# Designing a minibinder against a Pseudomonas acetyltransferase

A lone phenylalanine, set among histidines on a helix, marks the binding site on this GNAT family N-acetyltransferase from Pseudomonas. Nearby strands and loops complete the surface that a three-helix, 65-residue binder covers. All structures and binding verdicts here come from computation, and none from experiment.

Target sequence: MVRDGESEDLASVVEMAREFWKHTMYDDPFDADHVHFMASLALEHGLLAILEIDGKIEGFVAGVSGPLLGCAAVKSGTEIAWWVNPRARKGMNGIRLMDHIEGQARNQGIKYWNMIVMESCDPEIGATIYQRRGYQKSETSFTRIL

Starting binder: DWWLRLFYQAVIRKLKKMSEEQLEELIEYNKEVQKDPKVSETAKIYAKVVEEIAKVYLRWRRRRS

Structure prediction before any mutation:
Amino acid sequence: MVRDGESEDLASVVEMAREFWKHTMYDDPFDADHVHFMASLALEHGLLAILEIDGKIEGFVAGVSGPLLGCAAVKSGTEIAWWVNPRARKGMNGIRLMDHIEGQARNQGIKYWNMIVMESCDPEIGATIYQRRGYQKSETSFTRIL
Amino acid sequence: DWWLRLFYQAVIRKLKKMSEEQLEELIEYNKEVQKDPKVSETAKIYAKVVEEIAKVYLRWRRRRS
Repeated sequence: MVRDGESEDLASVVEMAREFWKHTMYDDPFDADHVHFMASLALEHGLLAILEIDGKIEGFVAGVSGPLLGCAAVKSGTEIAWWVNPRARKGMNGIRLMDHIEGQARNQGIKYWNMIVMESCDPEIGATIYQRRGYQKSETSFTRIL
Repeated sequence: DWWLRLFYQAVIRKLKKMSEEQLEELIEYNKEVQKDPKVSETAKIYAKVVEEIAKVYLRWRRRRS
């Protein structure tokens, strides 16, 4: 079951984000307090979706919204983190999470919804899923460690 | 949207440097900007976004103190 996030979910979201952090290119320590604030912000914006299976939280998608750079009257939104526990990566679970947060975004008048595939997190698989779902590749990002 | 992520990062970085009194003043300032008939619609839209982020941050910070 996928549902809207609630304040009681935030601790679980932080711990799933901690697991996600291990799969990034960043070797800096995970800042749980900062991540808790970011999750609180997503919740307050109505852009937090929860995958719950048998009473257990098994995944989430969180996002933020605001004005489009070139046209402030147009509302855009972006995912800031998402995760599904390995044991729940089956069937339609990931797709249901995507459908749910897209619905949340649509209900707020967000015109452009952005999802991100990290290069360190099986980018070919993620890109294929998004493209099959009607997403267009809109940005590529490169990071240099200084 | 790369711009949206950078915008949030920049705003939050500034908020973290502010006292609770400064945060309260920032929130009130941005509320007043939204009511000012001489302010452009674009500026009012951004003022609303900053007000909302600052309110969430101040509430969150108080609970974690």

Each step makes one or more mutations in the binder and compares the result with the reference, the best design up to that point.

## Helix 1 and its two ends

Step 1. What does K16Y do to the starting design?

Prediction: It gives a better predicted binder. In helix 1, the binder's K16 only hydrogen-bonds to target H34. Tyrosine keeps a bond to that histidine and also packs against H34 and F37, so the gain probably comes from setting a ring against these aromatic neighbours. This design becomes the reference.

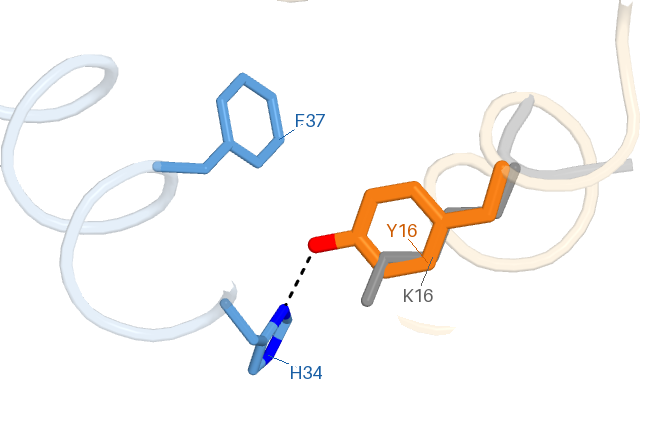
K16Y beside target H34 and F37, with the old side chain gray, the new one orange and target residues blue. Throughout, dashed lines are the polar contacts of just the one model drawn; the text counts only contacts that most of the models share.

Step 2. How does W2S+W3F fare at the start of helix 1?

Prediction: The pair makes a better predicted binder. Binder W2 lies against target L69 and E139. Serine gives up that packing, keeps the backbone hydrogen bond to E139 and adds one through its hydroxyl. F3 rests on L69 much as W3 does. A small polar residue may suit the glutamate, but the two mutations cannot be credited separately. Both carry forward.

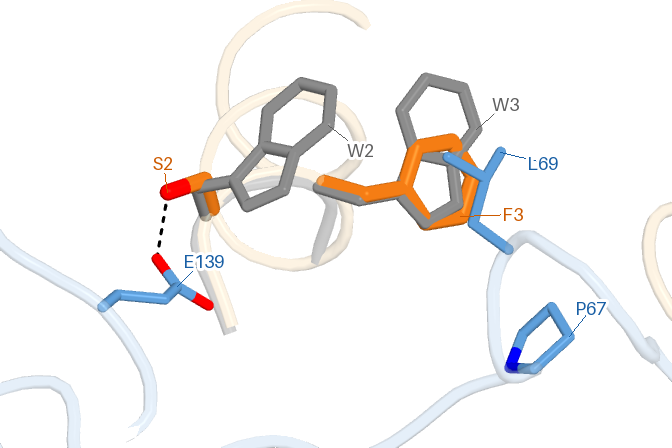
W2S+W3F with target P67, L69 and E139.

## The loop edge and the binder's body

Step 3. What follows from T42S in helix 3?

Prediction: This is an equally good predicted binder. Threonine packs against A72 in a target loop, whereas serine, a methyl group shorter, only grazes it. Elsewhere, binder Y8 gains contact with target H45, and binder I45 with target A73. The lost packing seems minor or compensated, and the reference keeps T42.

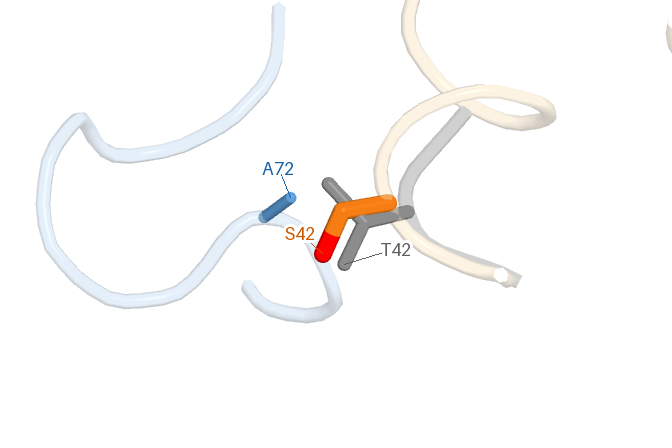
T42S next to target A72.

Step 4. How does helix 1 respond to L15F?

Prediction: The result is a poorer predicted binder. Neither side chain touches the target consistently. However, binder Y16 loses its packing on target F37, while binder I53 gains contact with target L41. The bulkier ring may disturb its neighbour's placement, so L15 stays.

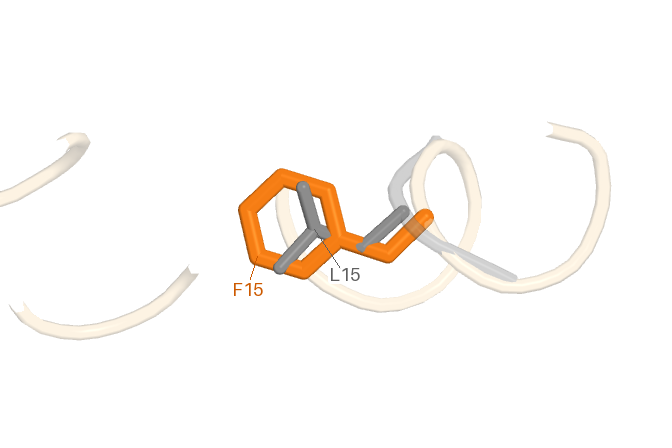
L15F, with no target residue near enough to draw.

## Where helix meets strand

Step 5. What happens with Y8V+R64Q?

Prediction: Together they yield a poorer predicted binder. Y8, in helix 1, packs against target L41, V64 and S65 and hydrogen-bonds to the S65 backbone. Valine scarcely reaches L41 and V64. At the end of helix 3, binder R64 forms a salt bridge with target D33 and leans on H36, while glutamine merely brushes H36. Either loss could matter, and neither mutation is kept.

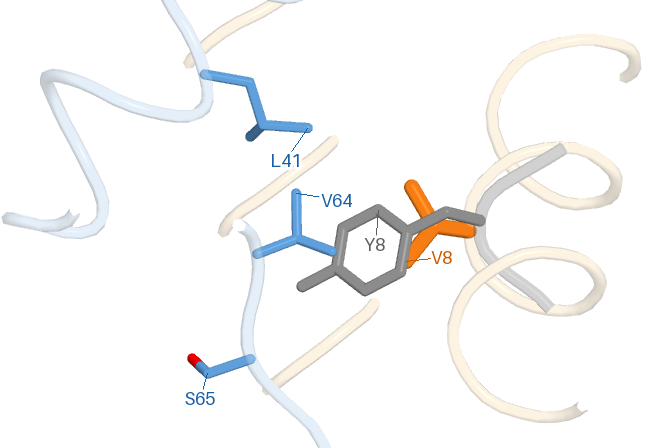
Y8V with target L41, V64 and S65.

Step 6. And what about Y8F alone?

Prediction: Y8F is a poorer predicted binder than the reference. The ring still packs on target L41, V64 and S65, and touches H45 too, but the bond to the S65 backbone disappears with the hydroxyl. This suggests that tyrosine supplies something ring packing cannot replace. Y8 stays.

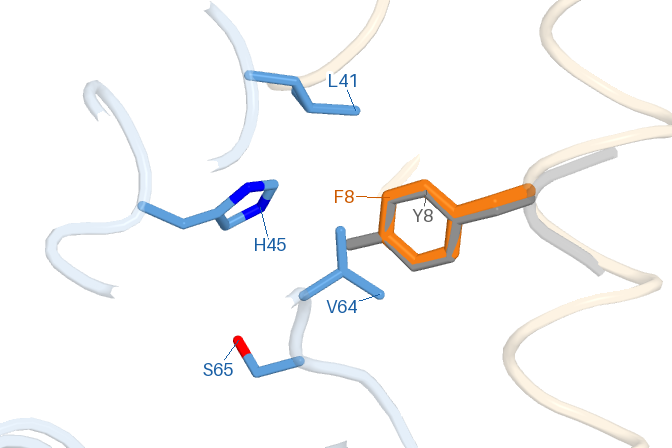
Y8F among target L41, H45, V64 and S65.

## Helices 2 and 3 and the strand surface

Step 7. What is the effect of Q22E in helix 2?

Prediction: The variant is neither a better nor a poorer predicted binder. Position 22 has no lasting contact with the target as glutamine or glutamate, which probably explains why the added charge matters little. The reference is unchanged.

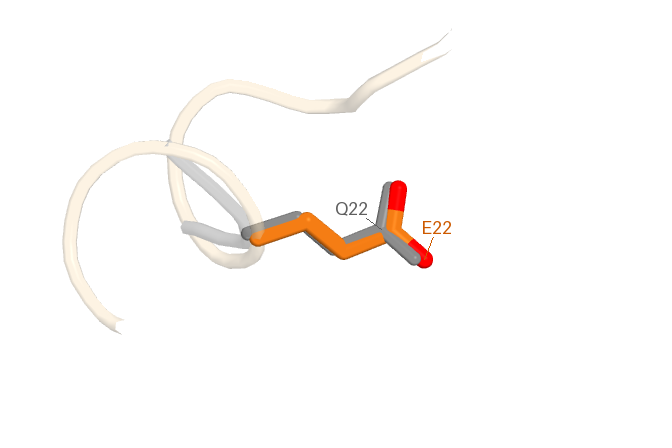
Q22E, with no target residue within drawing range.

Step 8. How does I45L compare in helix 3?

Prediction: Leucine makes a poorer predicted binder. Binder I45 packs on target P67 and A72, while leucine keeps only A72. Binder V49 picks up P67 and I53 reaches target L41, evidently without making up the difference. The two side chains are equal in size, so isoleucine's branching close to the backbone probably fits this loop edge better. I45 is retained.

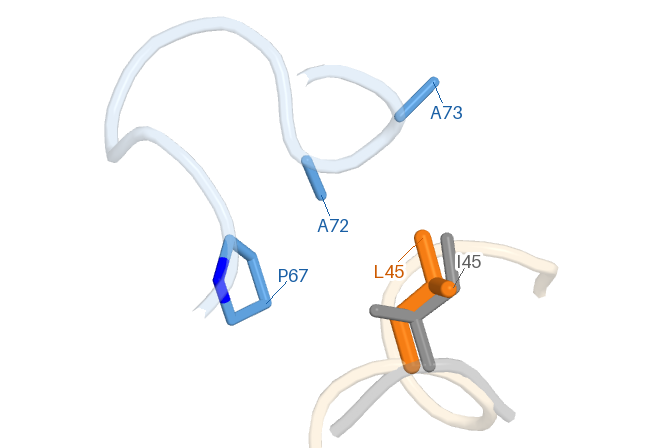
I45L near target P67, A72 and A73.

Step 9. What does Y8Q do in helix 1?

Prediction: It produces a far poorer predicted binder. Glutamine still touches target L41 and V64 but loses both the packing and the hydrogen bond at S65. Binder I12 also loses contact with target M38. With valine and phenylalanine, this points to a need for both ring and hydroxyl. Glutamine may be especially costly because it puts a polar amide against hydrophobic residues. The reference keeps Y8.

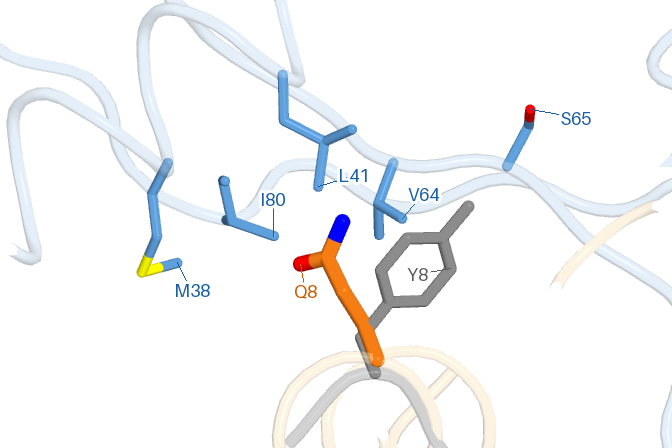
Y8Q with target M38, L41, V64, S65 and I80.

Step 10. What comes of N30L in helix 2?

Prediction: A better predicted binder emerges. Neither residue makes steady contact with the target, and binder D1 even loses its backbone hydrogen bond to target N114, so the contacts do not explain the gain. Leucine favors helices more than asparagine does and might steady the binder's own fold. N30L joins the reference.

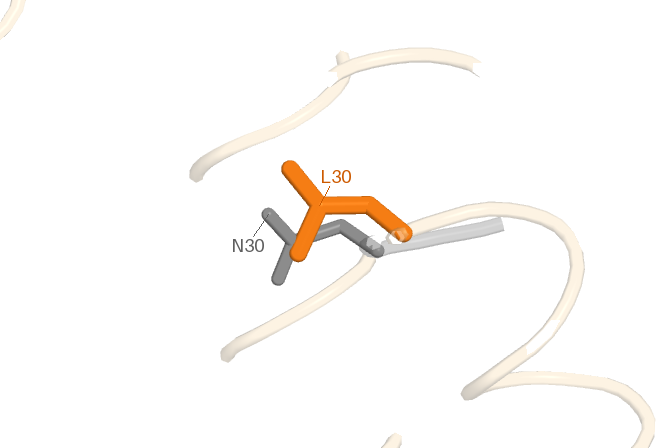
N30L, with no target residue close enough to show.

## The target's aromatic helix

Step 11. How does Y57R+R64I fare in helix 3?

Prediction: This combination is a far poorer predicted binder. Arginine at 57 still packs on target F37, but replaces an aromatic ring with a flexible, charged chain. Isoleucine at 64 loses the salt bridge to target D33 and the hydrogen bond to H36. Binder Y16 and W60 lose their bonds to target H34 and H36 respectively, although binder D1 and R5 gain polar contacts elsewhere. The hold on this helix seems to loosen broadly, with neither mutation isolated as the cause. Both are dropped.

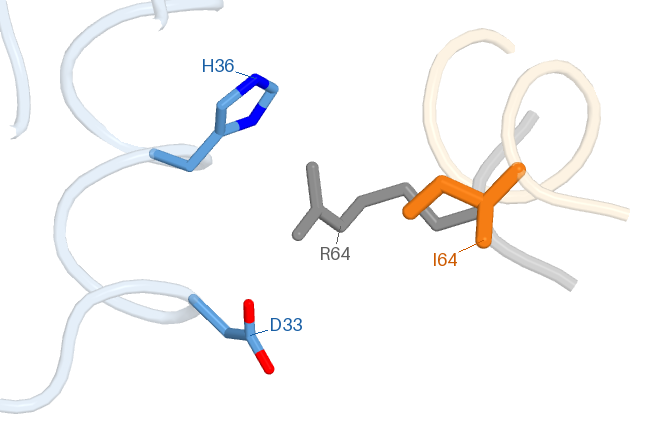
R64I with target D33 and H36.

Step 12. What happens when Y16E is made in helix 1?

Prediction: Glutamate gives a far poorer predicted binder. Tyrosine's hydrogen bond to target H34 and its packing on H34 and F37 shrink to a faint touch on H34. Binder R63 also loses its salt bridge to target E44. As in step 1, a ring that can hydrogen-bond appears to suit this patch better than a charged chain. Y16 remains.

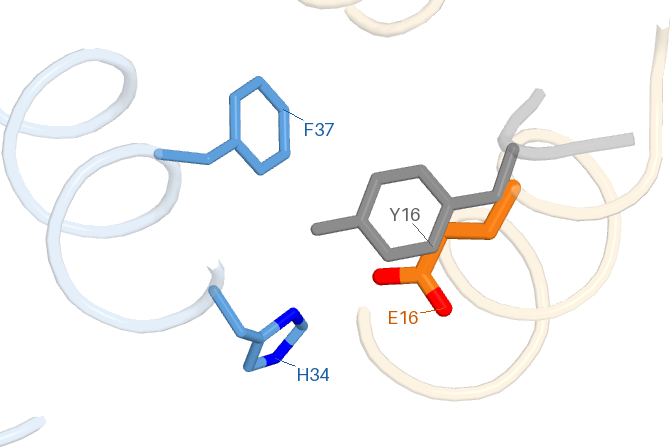
Y16E beside target H34 and F37.

## The proline and leucine stretch

Step 13. How does F3T compare at the start of helix 1?

Prediction: The design is a poorer predicted binder. Threonine still contacts target L69, but probably covers it less well than a broad hydrophobic ring. Elsewhere, binder V49 gains contact with target P67, and the bridge from binder R63 to target E44 is lost. F3 stays.

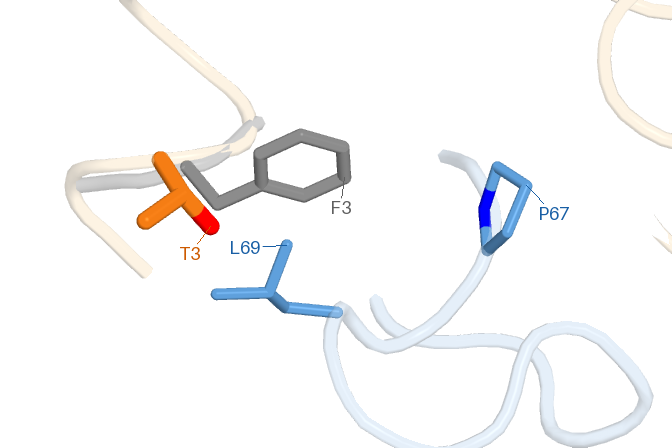
F3T near target P67 and L69.

Step 14. What does Y46S+R63A do in helix 3?

Prediction: The outcome is a far poorer predicted binder. Binder Y46 packs on target P67 and binder R63 pairs with target E44, whereas neither short replacement keeps a steady contact. Binder R64 also loses its hydrogen bond to target H36. Removing support from both ends of the helix plausibly explains the drop, though each mutation's share is unknown. Neither is carried forward.

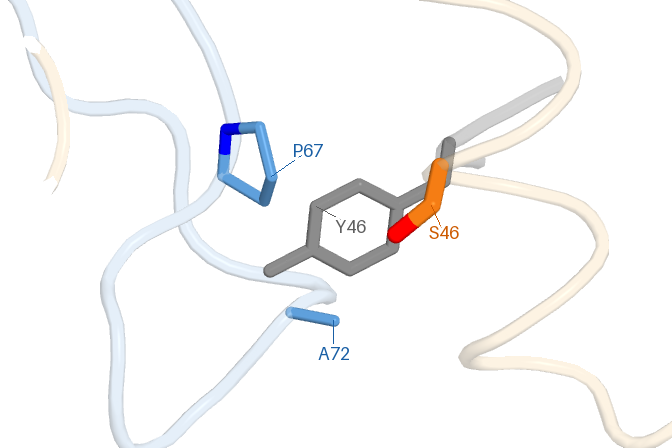
Y46S with target P67 and A72.

## The rim around D33 and H36

Step 15. What follows from R64N near the binder's C-terminus?

Prediction: It is a comparable predicted binder. Asparagine gives up the salt bridge to target D33 and the hydrogen bond to H36, which it only skims. These rim contacts therefore seem dispensable. That casts suspicion on Y8V in step 5 and Y57R in step 11, though those steps put different residues at 64. The reference keeps R64.

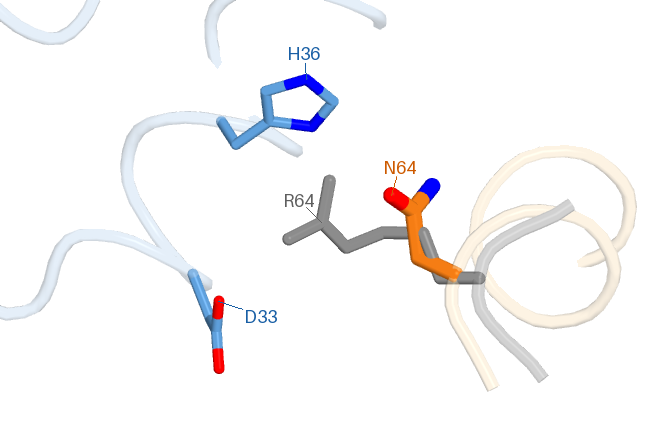
R64N next to target D33 and H36.

Step 16. How does W60V fare, a helical turn away?

Prediction: Valine leaves a poorer predicted binder. Tryptophan spans target D33, H36 and F37 and hydrogen-bonds to H36, while valine keeps only the packing on H36. Binder V56 gains contact with target F37 and S40, and binder R63 loses its bridge to target E44. A small side chain apparently cannot replace the indole's broad face and hydrogen-bond donor, so W60 is kept.

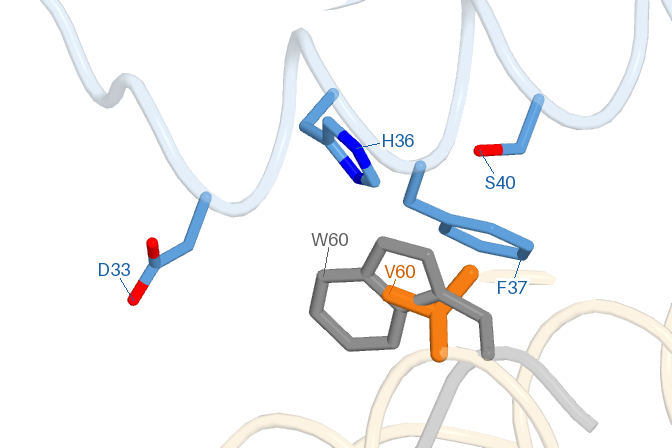
W60V with target D33, H36, F37 and S40.

## What this target wants

The best design is the one from step 10, carrying W2S+W3F+K16Y+N30L. It is a far better predicted binder than the start, and its interface is modelled with confidence.

Final binder: DSFLRLFYQAVIRKLYKMSEEQLEELIEYLKEVQKDPKVSETAKIYAKVVEEIAKVYLRWRRRRS

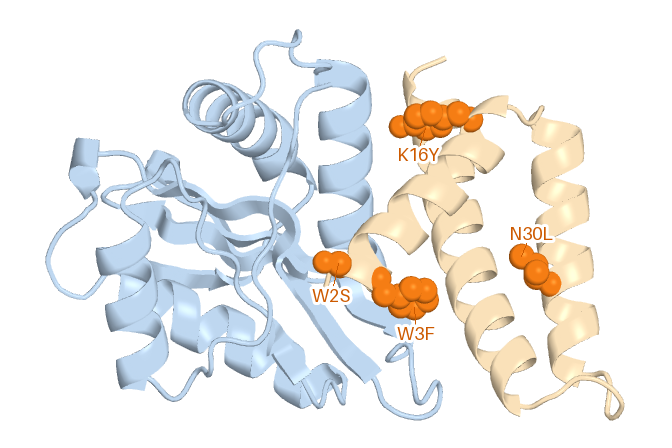
The final complex, with the target pale blue, the binder pale orange and side chains that differ from the start as orange spheres.

The predictions favor aromatic side chains that both pack and hydrogen-bond. These are binder Y8 against target L41, V64 and the S65 backbone, binder Y16 against target H34 and F37, and binder W60 against target H36 and F37. They also favor hydrophobic cover for the stretch from target P67 to A72, through binder F3 and I45, and leucine at binder position 30, away from the interface.

Binder S2, Y46, Y57 and R63 look worth keeping, though each is tested only in a pair. Binder positions 22, 42 and 64 tolerate the single polar substitutions tried. The predictions argue against shrinking the rings at 3, 8, 16 and 60, removing the Y8 hydroxyl, placing glutamate at 16, swapping I45 for leucine or enlarging L15 to phenylalanine.